# Shaping a nanobody against a DUF6894 protein

The target is a DUF6894 domain-containing protein from Methylobacteriaceae, and the sequence used here may be just one domain of it. The site pairs a helix, whose small nonpolar side chains lie between charged ones, with a neighbouring strand edge and its loops.

Target sequence: MARYFFDIHDGADLRDEVGREIGDPLALRREALRVMTALMAAEAEDSQDSTLVLTVRNETGDGVMTIRLVCQIDDR

Starting nanobody (VHH): EVQLVESGGGLVQPGRSLTLSCAASGFTFPLDLMGWYRQAPGKQRELVAAIVVEPVLYADSVKGRFTISRDNAKNSIYLQMNSLRPEDTALYYCAAVEAGDVWGYWGQGTQVTVSS

Structure prediction before any mutation:
Amino acid sequence: MARYFFDIHDGADLRDEVGREIGDPLALRREALRVMTALMAAEAEDSQDSTLVLTVRNETGDGVMTIRLVCQIDDR
Amino acid sequence: EVQLVESGGGLVQPGRSLTLSCAASGFTFPLDLMGWYRQAPGKQRELVAAIVVEPVLYADSVKGRFTISRDNAKNSIYLQMNSLRPEDTALYYCAAVEAGDVWGYWGQGTQVTVSS
């Protein structure tokens, strides 16, 4: 178990002040994707183009994972 | 279907505090996101504070002044807003996303006005 922090950029910077304990790399990936999909679900209807970037930090402040989720709507 | 009811908005002087509340009902699964967005006149809606699964996120503009909290027994979240500034004036929306859902739900908003 180690503590990880999930910082988000959705056009503005959003900082995770609390973090959570995660036991293995697969669980970390699953949690990160779950956070990103929840945010996209909340924010997608506000614009046709969206980019969310999640940076996962460990306890020493090192980035250990970056996820970019892009939604681009082309109404042709 | 998820329903969200906000309360606690009002007119306050700069430097004062307000507490916003949002009660959720009508969900079948745990909520993966509950949080507060705000929209000032002429601006895009922005996330202020949210609990997303377990991470707790704050916009830099409110860090140290606002605190989000959750009461799971009441299916409610709160936003404690301290040291309010005129630039915090906005319509504040409660938002939620059910686990496994692809759409977010929004309340009607509660107005916060910070003015002398």

Every structure and binding outcome here is computed, and none is measured. Residues are numbered sequentially along each chain, not by an antibody scheme. Mutations are always in the binder, and each candidate is built from, and compared with, the best design so far.

## CDR2 between strand and helix

Tyr58 makes a backbone-to-backbone hydrogen bond with the target's Arg15. Would Tyr58→Arg be a stronger or a weaker candidate for binding?

Far weaker, the prediction says, and no reliable pose emerges. Arginine offers the same backbone groups, so that bond alone does not explain the loss.

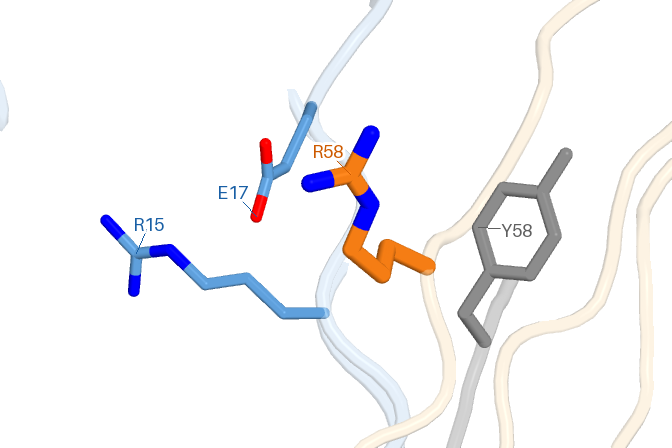
Tyr58→Arg, with the old side chain in gray, the new one in orange, and target Arg15 and Glu17 in blue. These views use one predicted model apiece and draw its polar contacts as dashes; the text follows the consensus of the predictions, so the two can differ.

Val56 only grazes the target from Arg15 to Val18. What does Val56→Phe do to the strength of the complex?

It greatly weakens the modelled complex, leaving the binder's placement uncertain. An aromatic ring may be too large to sit so near the target's backbone.

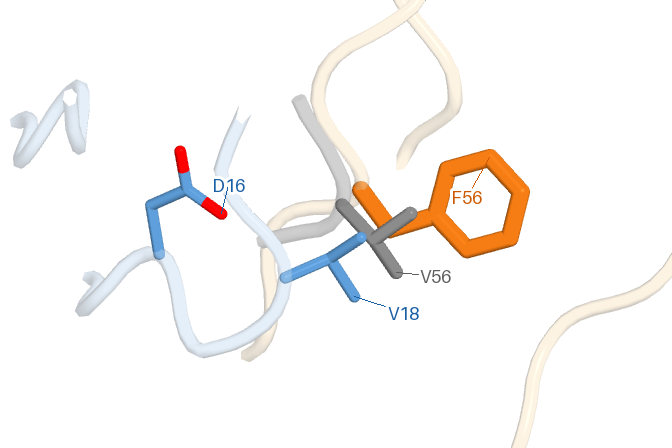
Val56→Phe beside target Asp16 and Val18.

Tyr58→Gln puts a neutral, polar side chain on the residue paired with target Arg15. Is it an improvement or a regression?

A large regression in predicted binding, with no dependable pose. Glutamine is uncharged, so arginine's charge is probably not the whole story.

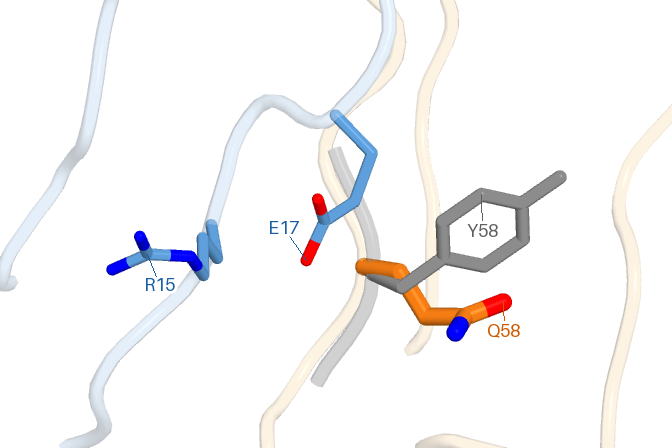
Tyr58→Gln beside target Arg15 and Glu17.

Val53 rests against Arg34 and Val35 on the target's helix. With Val53→Ile, is binding tightened or loosened?

Tightened, by the look of the prediction, and Ile53 is carried forward. It keeps the contact with Arg34 but not Val35. Elsewhere, binder Asp60 gains a backbone hydrogen bond with target Asp13, while binder Lys63 loses its salt bridge to target Glu17. The extra carbon may reseat the loop so that it pairs better along the strand.

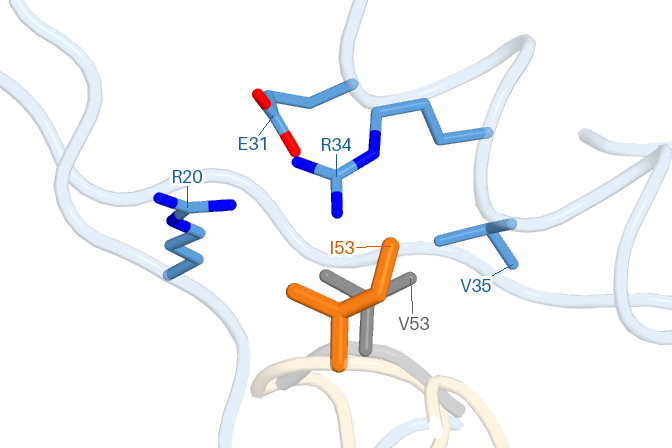
Val53→Ile among target Arg20, Glu31, Arg34 and Val35.

With Ile53 in place, Tyr58 still bonds to target Arg15 and also leans on target Glu17. Would Tyr58→Arg make a stronger or a weaker candidate here?

Far weaker, as computed, and without a trustworthy pose. In this version of the loop, the ring may help hold the backbone in place.

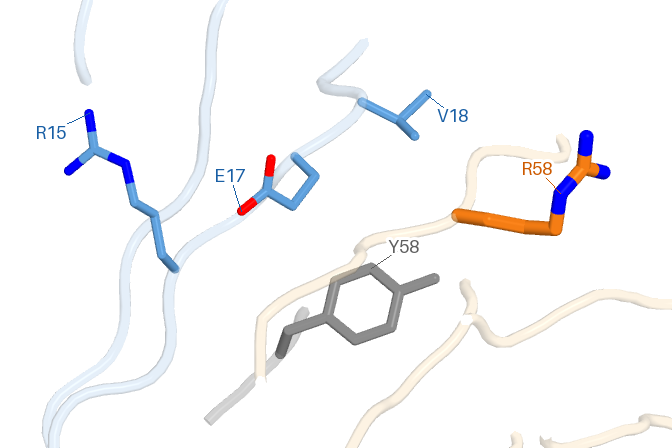
Tyr58→Arg laid onto the earlier design's pose, with target Arg15, Glu17 and Val18.

Leu57 nestles among the target's Ile8, Asp16 and Leu39, spanning strand and helix. What does Leu57→Ile do to the complex?

It sharply weakens predicted binding, and no clear arrangement remains. Isoleucine has the same size but branches nearer the backbone, which suggests that shape matters here.

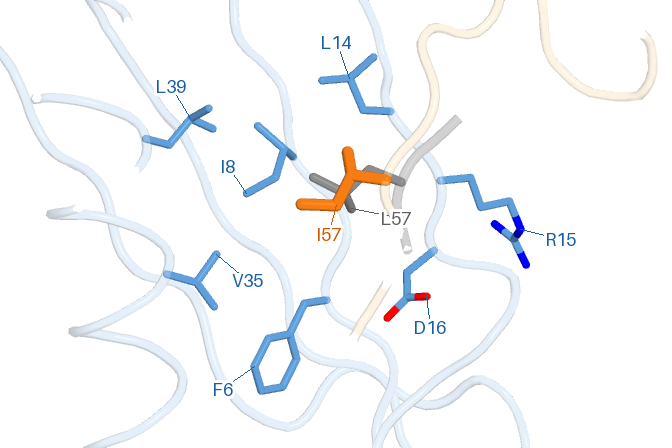
Leu57→Ile with nearby target residues, including Ile8, Asp16 and Leu39.

Leu57→Tyr offers those same target residues an aromatic ring. Is that an improvement or a regression?

A large predicted regression, with no credible pose to inspect. Since both a rebranched and a larger side chain fare badly, leucine probably fits this space closely.

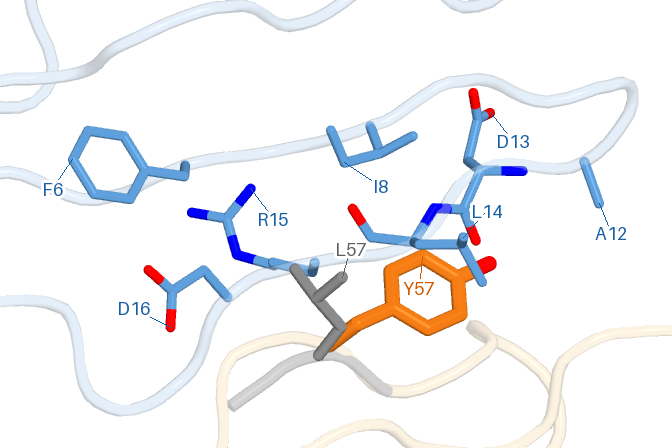
Leu57→Tyr laid onto the earlier design's pose, near target Phe6, Ile8, Leu14 and Asp16.

Tyr58→Ala removes the ring lying against target Glu17, leaving the backbone available to target Arg15. Is binding tightened or loosened?

Greatly loosened in the prediction, which cannot place the binder with confidence. Backbone pairing alone seems insufficient without a supporting side chain.

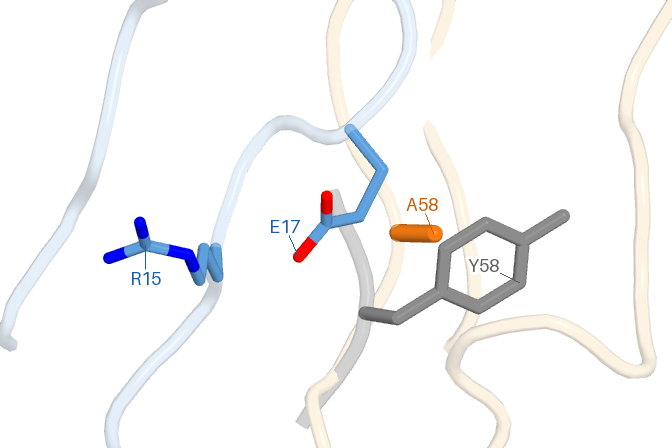
Tyr58→Ala beside target Arg15 and Glu17.

Glu54 lies against the target's Arg20 and forms a salt bridge with it. Would Glu54→Gly be a stronger or a weaker candidate?

Neither; it is predicted to be equivalent, so Glu54 stays. Glycine only brushes target Arg20 and Glu31, but binder Ile53 reaches target Val35, and binder Arg45 and Lys63 form salt bridges with target Asp46 and Glu17, respectively. These gains may offset the lost charge pair.

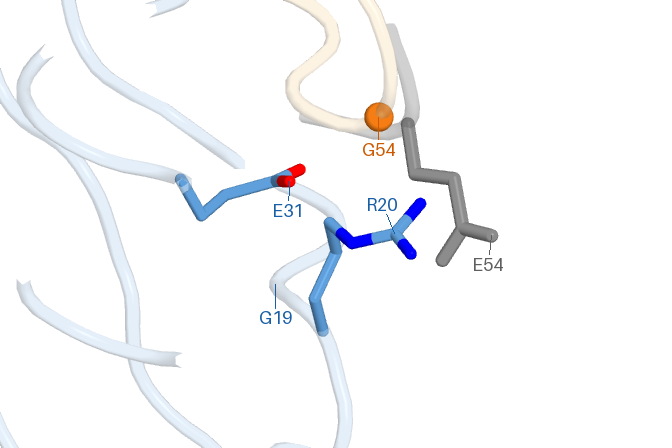
Glu54→Gly near target Gly19, Arg20 and Glu31.

Glu54→Leu trades the same partner of target Arg20 for a hydrocarbon. What does this do to the strength of the complex?

It weakens the computed complex severely, and the pose becomes unreliable. Glycine manages without the salt bridge, so the likelier problem is nonpolar bulk among charged neighbours.

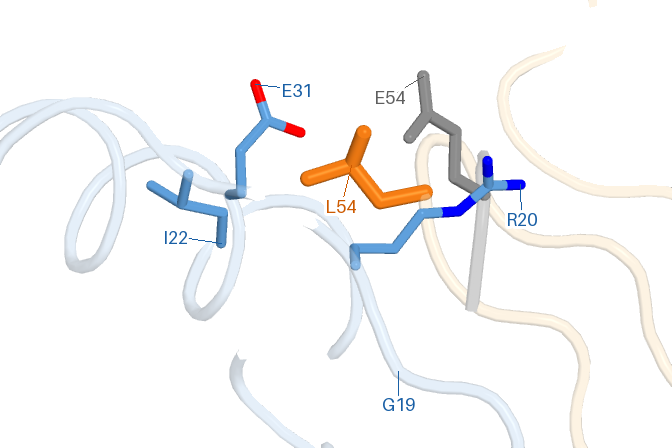
Glu54→Leu near target Arg20, Ile22 and Glu31.

Val56 now touches target Val18 and hydrogen-bonds through its backbone to target Asp16 and Glu17. Is Val56→Leu an improvement or a regression?

A steep regression in modelled binding, with no settled pose. Leucine and phenylalanine are both larger than valine and lack its strand-favoring β-branch, and either difference could matter.

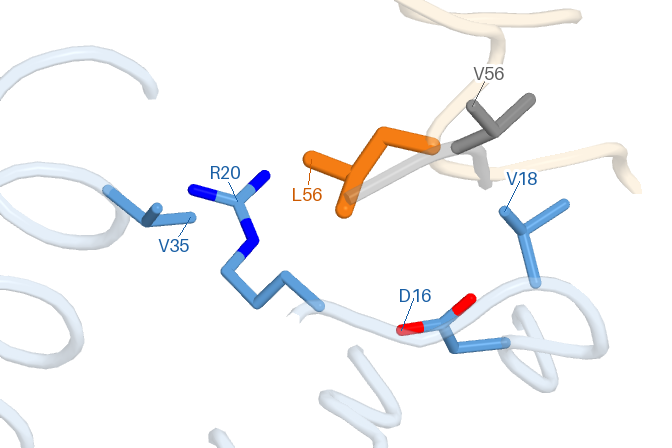
Val56→Leu among target Asp16, Val18, Arg20 and Val35.

## CDR3 at the helix's alanines

Val97 sits against the target's Ala41 and Ala42. With Val97→Tyr, is binding tightened or loosened?

Much loosened, according to the prediction, and the binder finds no convincing position. Alanines allow a close approach, so a bulky ring may prop the surfaces apart.

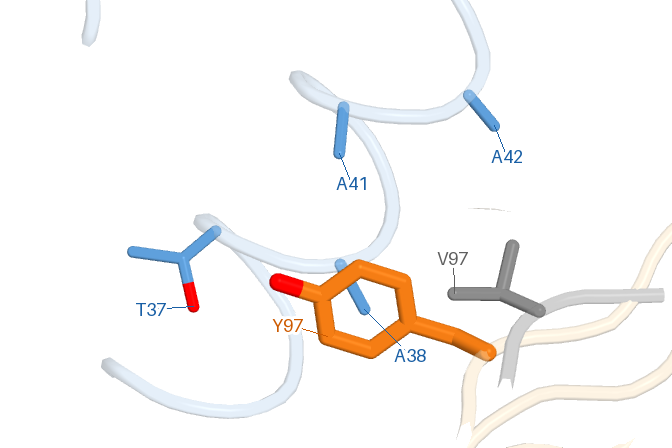
Val97→Tyr facing target Thr37, Ala38, Ala41 and Ala42.

## CDR2 and the charged strand edge

Pro55 contacts the target's Phe6 and Val35. Would Pro55→Thr be a stronger or a weaker candidate?

Stronger, the prediction suggests, and Thr55 joins Ile53 in the best design so far. Threonine instead touches target Asp16 and hydrogen-bonds to target Arg20. Binder Arg45 gains its salt bridge to target Asp46, although binder Leu33, Glu54 and Val56 lose, respectively, a contact with target Ala42, the salt bridge to Arg20 and a hydrogen bond to Asp16. A small polar residue free of proline's ring may let the loop settle more comfortably.

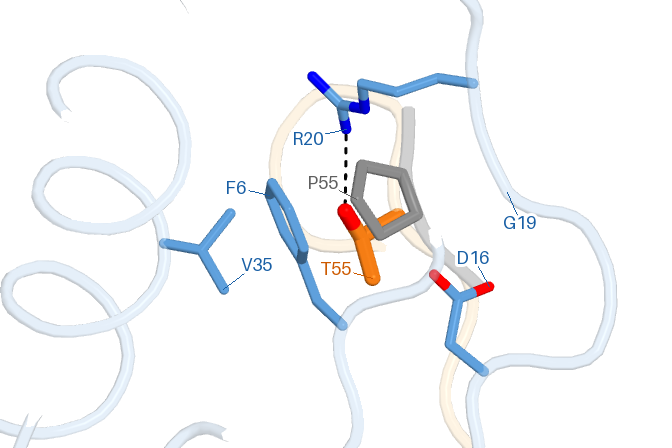
Pro55→Thr among target Phe6, Asp16, Arg20 and Val35.

In this loop, Tyr58 retains its backbone bond to target Arg15. What does Tyr58→Arg do to the complex?

It strengthens the predicted complex, and Arg58 is kept. Arginine preserves the backbone bond and adds a salt bridge to target Glu17. Binder Ala59 and Asp60 settle against target Leu14 and Asp13, and binder Lys63 no longer sits near the like-charged target Arg15. Target Arg20 exchanges its hydrogen bond with binder Thr55 for a salt bridge with Glu54.

Only Thr55 separates this candidate from the previous Arg58 candidate, so the value of arginine depends on position 55. Perhaps replacing proline lets the loop align the charge pair.

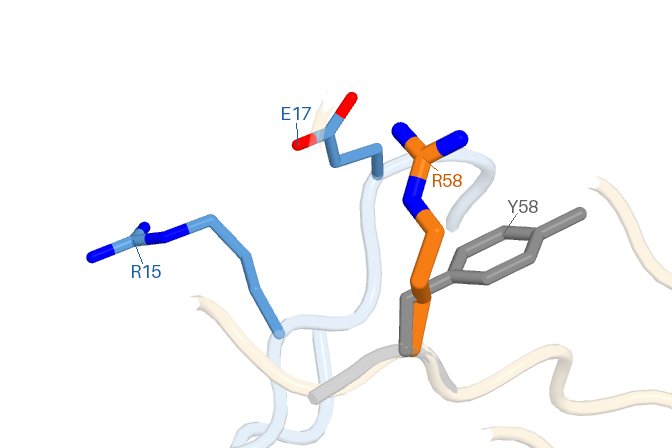
Tyr58→Arg beside target Arg15 and Glu17.

## CDR1 and CDR3 along the helix

Asp32, which forms a salt bridge with target Arg34 in the starting design, now merely skims target Ala38. Is Asp32→Thr an improvement or a regression?

Neither; predicted binding is on par, and Asp32 stays. Threonine skims Ala38 just as lightly, suggesting that this position has become peripheral.

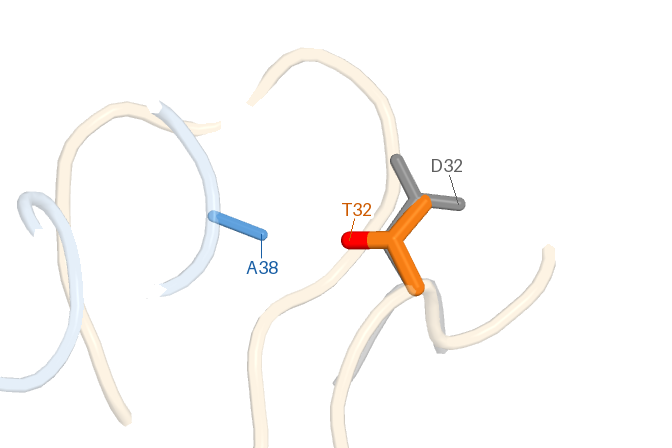
Asp32→Thr near target Ala38.

Trp103 lies against the target's Glu45, just past the helix. With Trp103→Arg, is binding tightened or loosened?

Seemingly neither in the prediction, so tryptophan remains. Arginine makes only glancing contact with target Ala41 and no salt bridge to Glu45. The ring's contact probably contributes little.

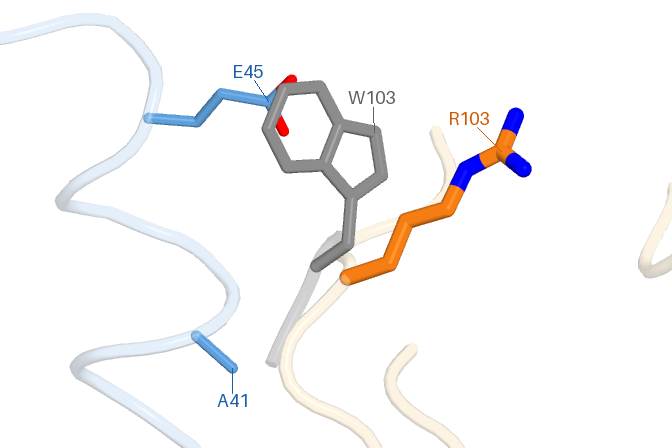
Trp103→Arg near target Ala41 and Glu45.

Leu33 covers the target's Ala38 and Leu39. Would Leu33→Met be a stronger or a weaker candidate?

Neither; the two are computed to be about equal, and leucine is retained. Methionine shifts to target Ala42, while binder Trp106 loses its hydrogen bond to target Glu45. One nonpolar contact on the helix apparently substitutes for another.

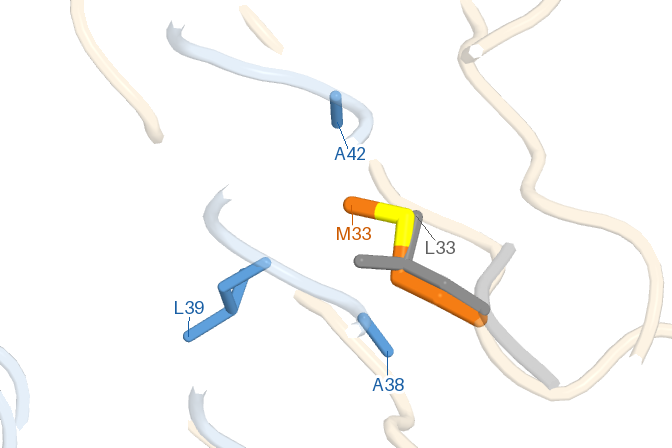
Leu33→Met facing target Ala38, Leu39 and Ala42.

## CDR2 beside the target's Asp16

Thr55 rests on target Asp16. What does Thr55→Arg do to the strength of the complex?

It greatly weakens predicted binding, so Thr55 stays. Arginine does form salt bridges with target Asp16 and Glu31, touches target Phe6 and bonds to the backbone of target Tyr4, but it also presses against the positively charged target Arg20. Although other contacts appear, binder Val52 parts from target Leu39, and binder Trp106 shifts its hydrogen bond from target Glu45 to Ala42. Repulsion and crowding may outweigh the new attractions.

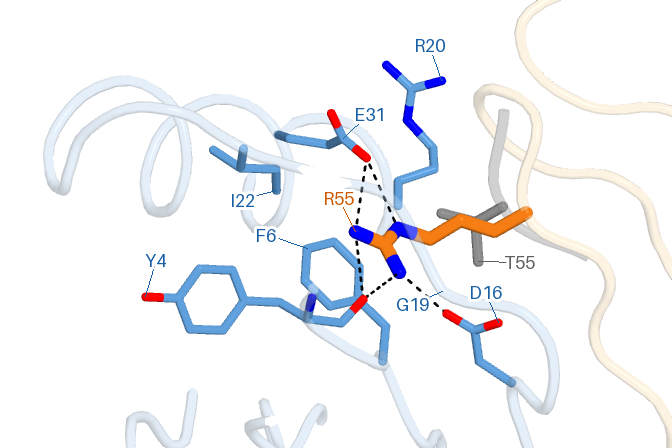
Thr55→Arg among target Tyr4, Phe6, Asp16, Arg20 and Glu31.

## The whole interface

The best design overall combines Val53→Ile, Pro55→Thr and Tyr58→Arg. It is predicted to bind far better than the start, with a confidently modelled interface.

Final sequence: EVQLVESGGGLVQPGRSLTLSCAASGFTFPLDLMGWYRQAPGKQRELVAAIVIETVLRADSVKGRFTISRDNAKNSIYLQMNSLRPEDTALYYCAAVEAGDVWGYWGQGTQVTVSS

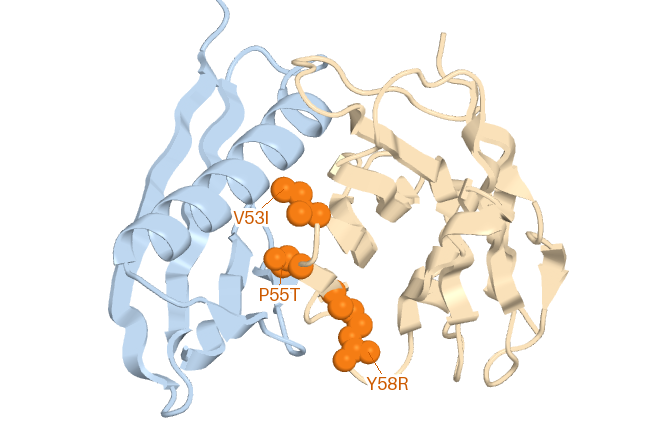
The final complex, with the target pale blue, the binder pale orange and the side chains that differ from the start as orange spheres.

The predictions favor a CDR2 that pairs its backbone with the target's strand, through binder positions 58 and 60, while Val52 and Ile53 cover the helix. Within that loop they favor small, polar threonine at 55, compact valine at 56 and leucine at 57. Arginine at 58, facing target Glu17, is favored alongside Thr55; with Pro55, tyrosine outperforms every replacement tried.

Around this core, binder Leu33 and Val97 supply nonpolar contacts on the helix, and framework residues Tyr37, Arg45 and Trp106 engage the target's acidic Glu43, Asp46 and Glu45. There is some latitude at binder positions 32, 33 and 103, and position 54 accepts glutamate or glycine. The predictions argue against leucine at 54, arginine at 55, extra bulk at 56 or 97, and a differently shaped side chain at 57.